# Working through a nanobody interface with PurS

The target is PurS, a subunit of bacterial phosphoribosylformylglycinamidine synthase.

Target sequence: MARVVVDVMPKPEILDPQGQAVAKALPRLGFEGVTSVRQGKRFELEVDDAVDDATLAKIAETFLANPVIEDWVVRRVEP

Starting nanobody: QVQLQESGGGLVQAGDSLRLSCAASGRTDSIKVMGWFRQAPGKEREFVAGIILVNDKTHYADFVKGRFTISRDNVKNTVYLQMNSLKPEDTAVYYCAAVNELTNLYSESILSYWGQGTQVTVSS

Computed backbone of the complex, before any changes:
Amino acid sequence: MARVVVDVMPKPEILDPQGQAVAKALPRLGFEGVTSVRQGKRFELEVDDAVDDATLAKIAETFLANPVIEDWVVRRVEP
Amino acid sequence: QVQLQESGGGLVQAGDSLRLSCAASGRTDSIKVMGWFRQAPGKEREFVAGIILVNDKTHYADFVKGRFTISRDNVKNTVYLQMNSLKPEDTAVYYCAAVNELTNLYSESILSYWGQGTQVTVSS
């Protein structure tokens, strides 16, 4: 078995309203110097050792992310 | 560990085509994603085209608009950029880049290996 992490973020040009709301609220809460916030998703997968990169790429681009508006990065975590 | 060598640049007229090549050497079996970037004088380096090697999925910057095509030759460990309908604004140094991460993210912050660049000059 192997552990895989998939990080998914909106592409920089894509609107991220939740990140924008956080960025606007931070100065009112007394936090200075944060000029932007972007929110994403992290998926943690436990996979059979036979699962290859082609399968992981397919999972990321068809189920975990919408690749038109999101970037994804797959990492295999070594024990 | 991995070396990238671009070739195929040169001076051409507007409307012409060029084909850039990027040969990878070293531990090339670990490379998962390759791409092309370009940098015009006085500008920041920008993404042009990329390919995920395991499934040949491609991505292009908006300014490409179907004029450029990225492809590869797995037998020769070479990635190509076919550039058609060249314009003077395509004048730049073109860089090949690669990373060992499986991703569709083409940014300077994640790409680990870079070539020396090849000059493309398009005269009007």

The site combines a target strand, E70 to R76, with a helix carrying D53, A54, A57 and E61. The nanobody's CDR3 runs along the strand, while CDR1 and CDR2 reach the helix. Numbering is sequential along each chain, rather than by an antibody scheme.

All structures and binding outcomes here are computed predictions, not measurements. Every substitution is in the binder, and each mutant is compared with the parent sequence, the best design so far.

## Mutant 1

The substitutions are V to T at position 33, L to N at 105 and L to F at 111. Only L105 touches the target steadily, at D71 and V73.

My read on the prediction is a gain in affinity, so this becomes the parent sequence. N105 keeps only D71, and binder L102 and I110 also lose packing. The contacts don't explain the improvement.

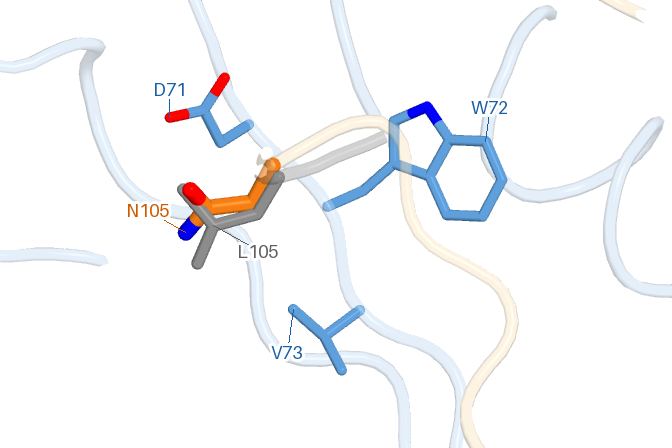
L to N at 105 beside target D71 and V73, with the old side chain gray, the new orange and target residues blue. The close-ups each come from a single predicted structure, whose polar contacts are dashed; some don't hold up in repeat predictions, and the text doesn't count them.

## Mutant 2

This has N to S at positions 104 and 105, and I to Y at 110. N104 hydrogen-bonds to the target backbone at E70 and W72, N105 rests on target D71, and I110 grazes target V73.

The modelled grip is far worse. Y110 packs against V73, but S104 loses E70 and D71 while keeping W72. Serine is probably too short to bridge that stretch.

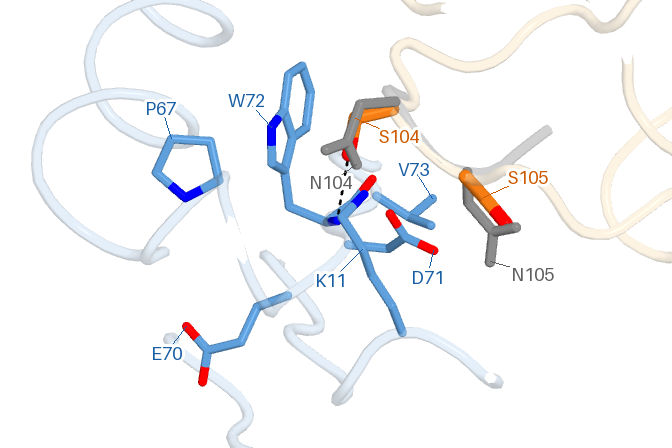
Serines at 104 and 105 near target E70, D71 and W72.

## Mutant 3

Next come N to P at position 55, L to E at 102 and N to D at 105. N55 brushes the target helix, and N105 touches target D71. L102 packs against target D53, W72 and V74, pairing backbones with V74.

Expect a large loss in affinity. E102 sits near D53 and D105 near D71, suggesting repulsion between acids. Binder P55 and V54 also lose the helix.

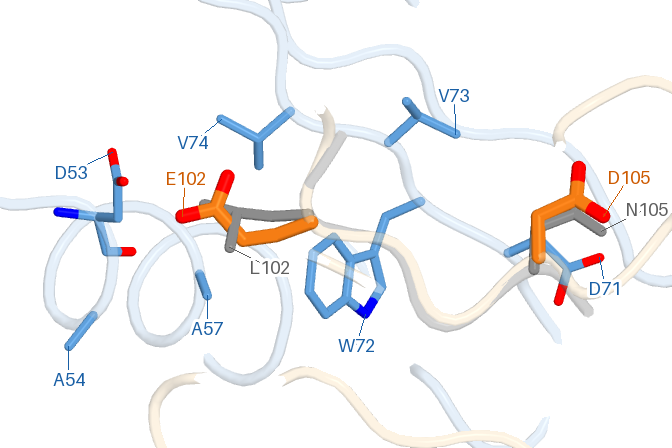
L to E at 102 and N to D at 105 near target D53 and D71.

## Mutant 4

Here we have K to R at position 32, E to Y at 101 and Y to F at 106. K32 forms a salt bridge with target D53, E101 lies against target V73 and R75, and Y106 has no steady partner.

The predicted binding outlook is neutral, and the parent sequence stays. R32 retains the bridge and Y101 the packing, which may explain the tie.

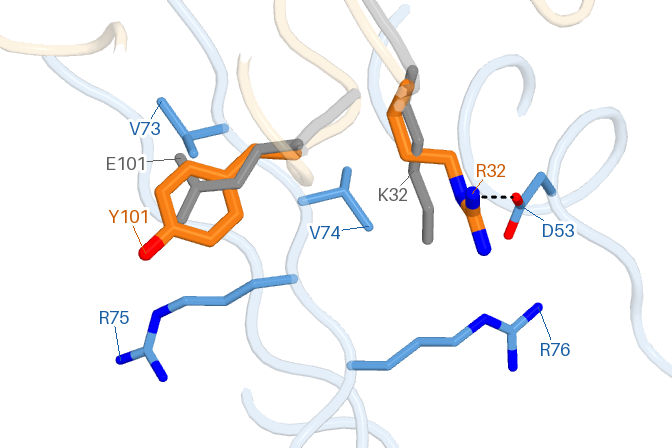
E to Y at 101 and K to R at 32 near target D53, V73 and R75.

## Mutant 5

This combines S to R at position 30, E to Y at 101 and I to L at 110. S30 has no steady contact, E101 packs on target V73 and R75, and I110 skims V73.

The prediction favors complex formation, and all three carry forward. Contacts hardly change. A more positive binder may suit this acidic site, though mutant 4 removed the same glutamate without a gain.

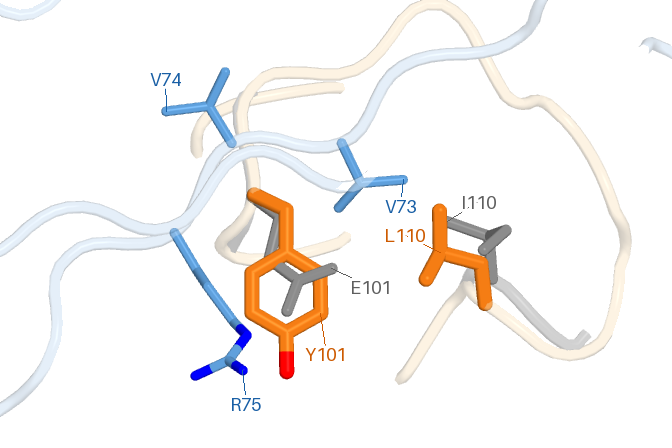
E to Y at 101 and I to L at 110 beside target V73 and R75.

## Mutant 6

We change Y to R at position 101, L to F at 102 and N to K at 104. The old residues line the target strand, with L102 also reaching target D53.

The binder should attach far less firmly, by prediction. No reliable pose emerges, so I can only suspect crowding at 102 or lost hydrogen bonds at 104.

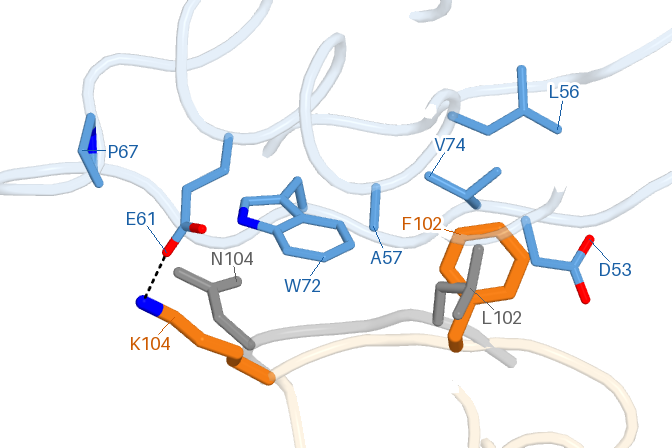
L to F at 102 and N to K at 104 with target D53, W72 and V74.

## Mutant 7

Now it's Y to M at position 101, L to R at 102 and L to V at 110. Y101 covers target V73 and R75, L102 sits between target D53 and V74, and L110 grazes V73.

I read this as a steep drop in predicted affinity. The placement is uncertain, but arginine may fit poorly in leucine's partly hydrophobic space, despite the nearby acid.

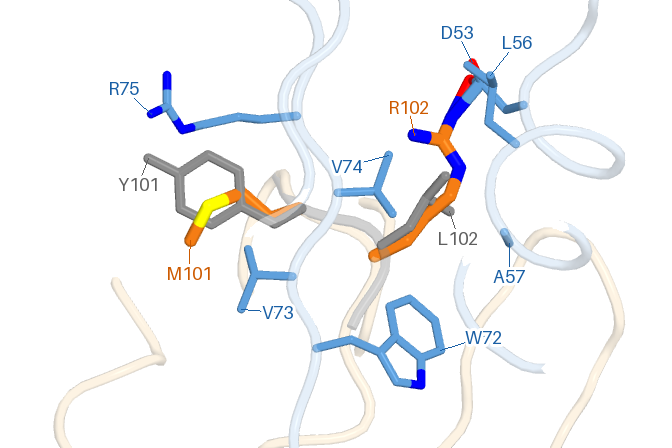
L to R at 102 and Y to M at 101 with target D53, V74 and R75.

## Mutant 8

This takes I to P at position 52, L to I at 102 and T to S at 103. I52 packs on target W72, and L102 on target D53 and V74. T103 bonds to W72's backbone and touches target V73.

The computed grip is much weaker. I102 and S103 keep the main strand contacts, but P52 loses W72. That loss is a plausible cause, as is isoleucine's different branching.

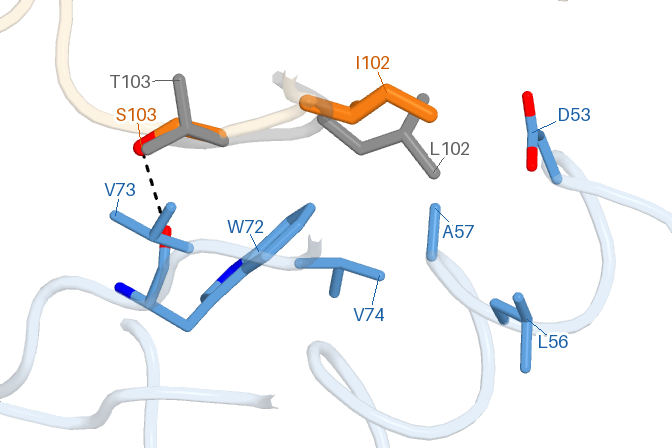
L to I at 102 and T to S at 103 along target W72 to V74.

## Mutant 9

The substitutions are K to R at position 57, L to R at 102 and L to N at 110. Binder K57 forms a salt bridge with target E61, L102 contacts target D53 and V74, and L110 brushes target V73.

Predicted affinity falls far below that of the parent sequence. There is no dependable pose. R102, shared with mutant 7, is my main suspect.

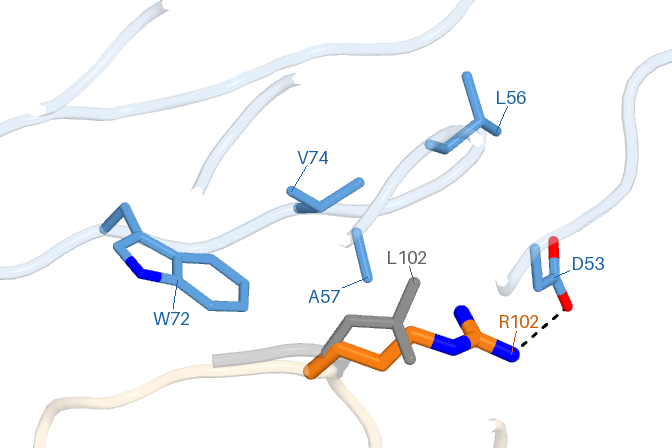
L to R at 102 with target D53, W72 and V74.

## Mutant 10

This has Y to E at position 101, N to S at 105 and F to L at 111. Y101 touches target V73 and R75, N105 touches target D71, and F111 has no steady contact.

The modelled outlook is negative. Contacts stay the same and don't explain it. E101 forms no salt bridge with R75, so its charge may earn little.

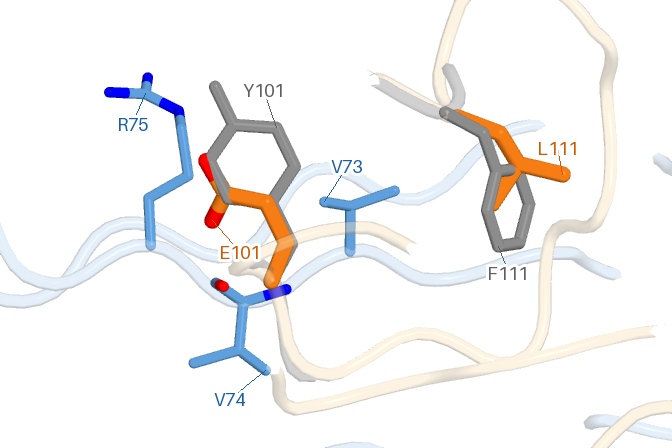
Y to E at 101 and F to L at 111, shown with target V73 and R75.

## Mutant 11

Next are V to Y at position 54, L to Y at 102 and T to K at 103. Binder V54 rests on target D53 and A54, while L102 and T103 hydrogen-bond to the target strand.

These are predicted to strongly disfavor complex formation. No pose is convincing; perhaps the larger side chains cannot fit.

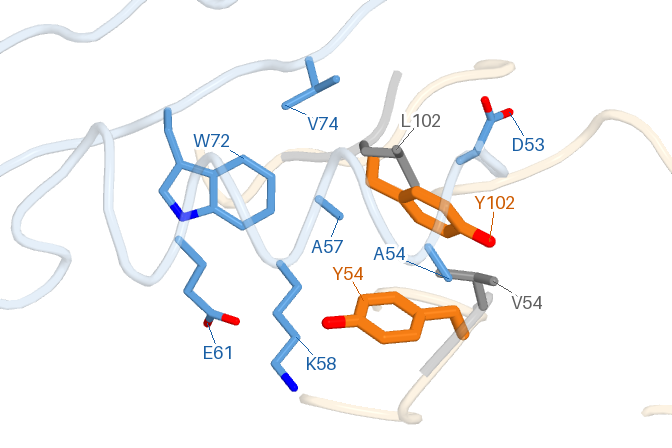
Tyrosines at 102 and 54 with target D53, A54 and V74.

## Mutant 12

We swap Y to V at position 101, T to I at 103 and N to D at 104. Y101 packs on target V73 and R75, while T103 and N104 bond to the target backbone.

Expected attachment is far less firm, with no trustworthy pose. Isoleucine lacks threonine's hydroxyl and aspartate lacks asparagine's donor amide, so lost hydrogen bonds are plausible.

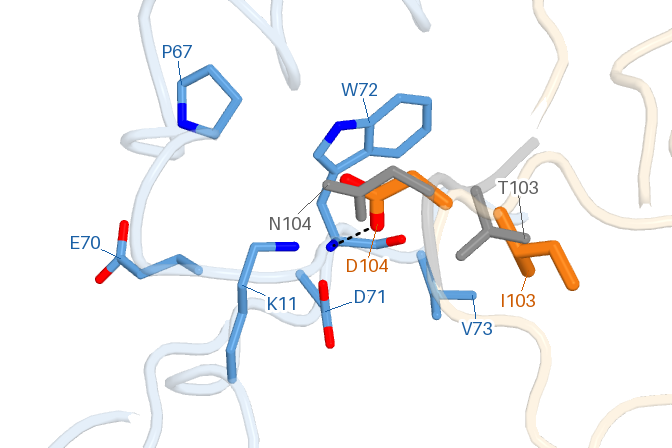
N to D at 104 and T to I at 103 with target E70 to V73.

## Mutant 13

Here it's V to P at position 54, Y to F at 101 and N to P at 104. V54 touches the target helix, Y101 the strand, and N104 bonds to target E70 and W72.

My read is a large predicted loss. P54 and F101 keep their packing, but P104 merely rests on W72. Proline cannot donate hydrogen bonds, which probably matters.

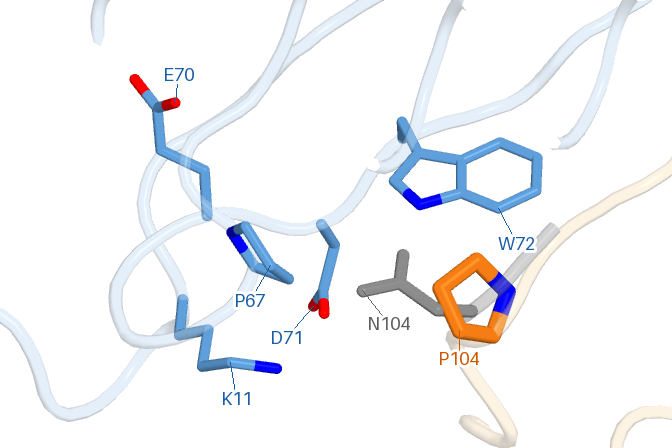
N to P at 104 beside target E70, D71 and W72.

## Mutant 14

This combines I to N at position 52, Y to N at 101 and N to T at 105. The old residues pack on target W72, V73 with R75, and D71, respectively.

The modelled grip is much poorer. N101 trades R75 for a backbone bond to target V74, and T105 keeps D71. N52 loses W72, as in mutant 8, suggesting that hydrophobic contact matters.

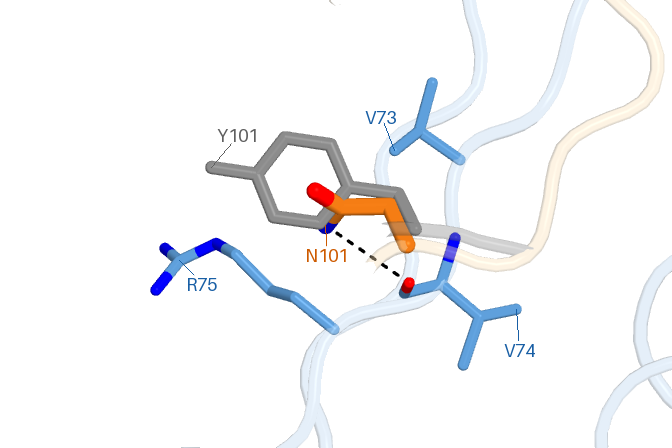
Y to N at 101 beside target V73, V74 and R75.

## Mutant 15

Now we have L to Y at position 102, T to M at 103 and N to I at 105. The originals follow the target strand from V74 to D71.

Computed affinity drops sharply, and the pose is unresolved. Bulk at 102 and a missing hydroxyl at 103 are both candidates, as in mutant 11.

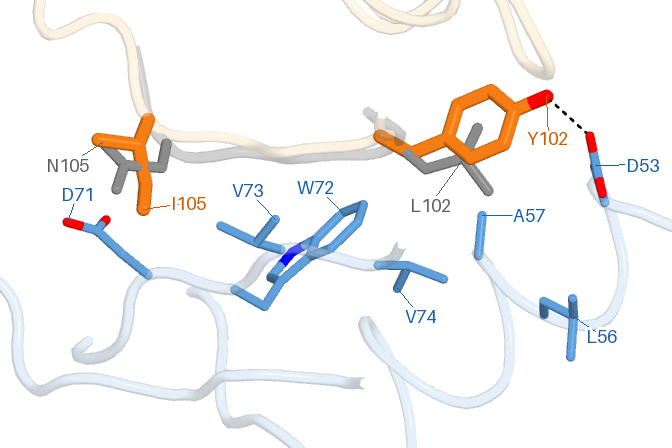
L to Y at 102 and N to I at 105 with target D53, D71 and V74.

## Mutant 16

The substitutions are Y to R at position 101, N to P at 104 and L to V at 110. Y101 lies on target V73 and R75, N104 bonds to target E70 and W72, and L110 skims V73.

The predicted outlook is negative. P104 again loses the hydrogen bonds, R101 brings like charge near R75, and V110 loses contact. Any could contribute, though the drop is smaller than in mutant 13.

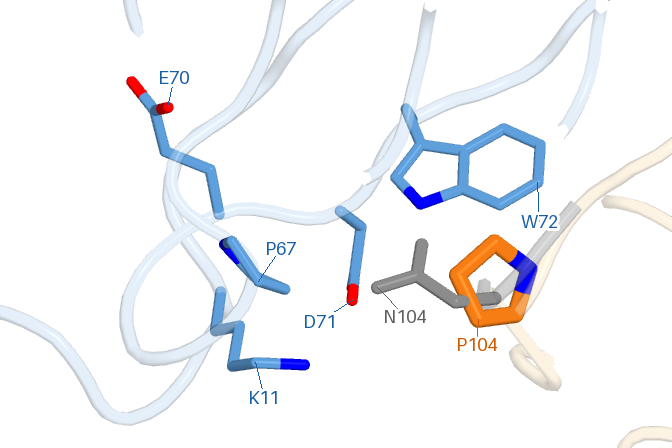
N to P at 104 near target E70 and W72.

## Mutant 17

This has K to R at position 32, D to G at 56 and Y to M at 101. K32 bridges to target D53, binder D56 has no steady partner, and Y101 packs on target V73 and R75.

The combination is predicted to favor binding and becomes the parent sequence. R32 and M101 keep those contacts, and binder L102 regains target A57. Dropping an acid may help, but no substitution is isolated.

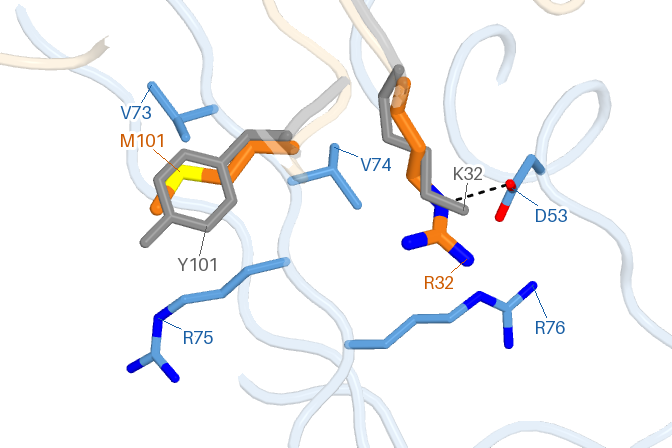
Y to M at 101 and K to R at 32 near target D53, V73 and R75.

## What this target wants

Mutant 17 is the best overall, carrying forward mutants 1 and 5, with far better predicted binding than the start.

Final sequence: QVQLQESGGGLVQAGDSLRLSCAASGRTDRIRTMGWFRQAPGKEREFVAGIILVNGKTHYADFVKGRFTISRDNVKNTVYLQMNSLKPEDTAVYYCAAVNMLTNNYSESLFSYWGQGTQVTVSS

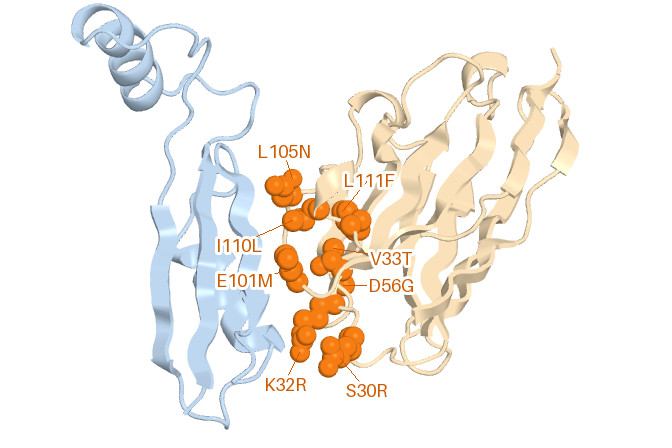
The final complex, with the target pale blue, the binder pale orange and side chains differing from the start as orange spheres.

The predictions favor a CDR3 that hydrogen-bonds along the target strand. Binder L102 fits between helix and strand, T103 bonds to target W72, and N104 bridges target E70 and W72. Every mutant altering these three fares worse, though always alongside other substitutions.

Around that core, they favor hydrophobic binder I52 against target W72, compact V54 against the helix, and positive residues at 32 and 57 for target D53 and E61. Position 101 accepts methionine or tyrosine over target V73 and R75, and asparagine suits 105.

They argue against bulk or charge at 102, losing hydrogen-bond donors at 103 or 104, and placing acids beside target D53 or D71.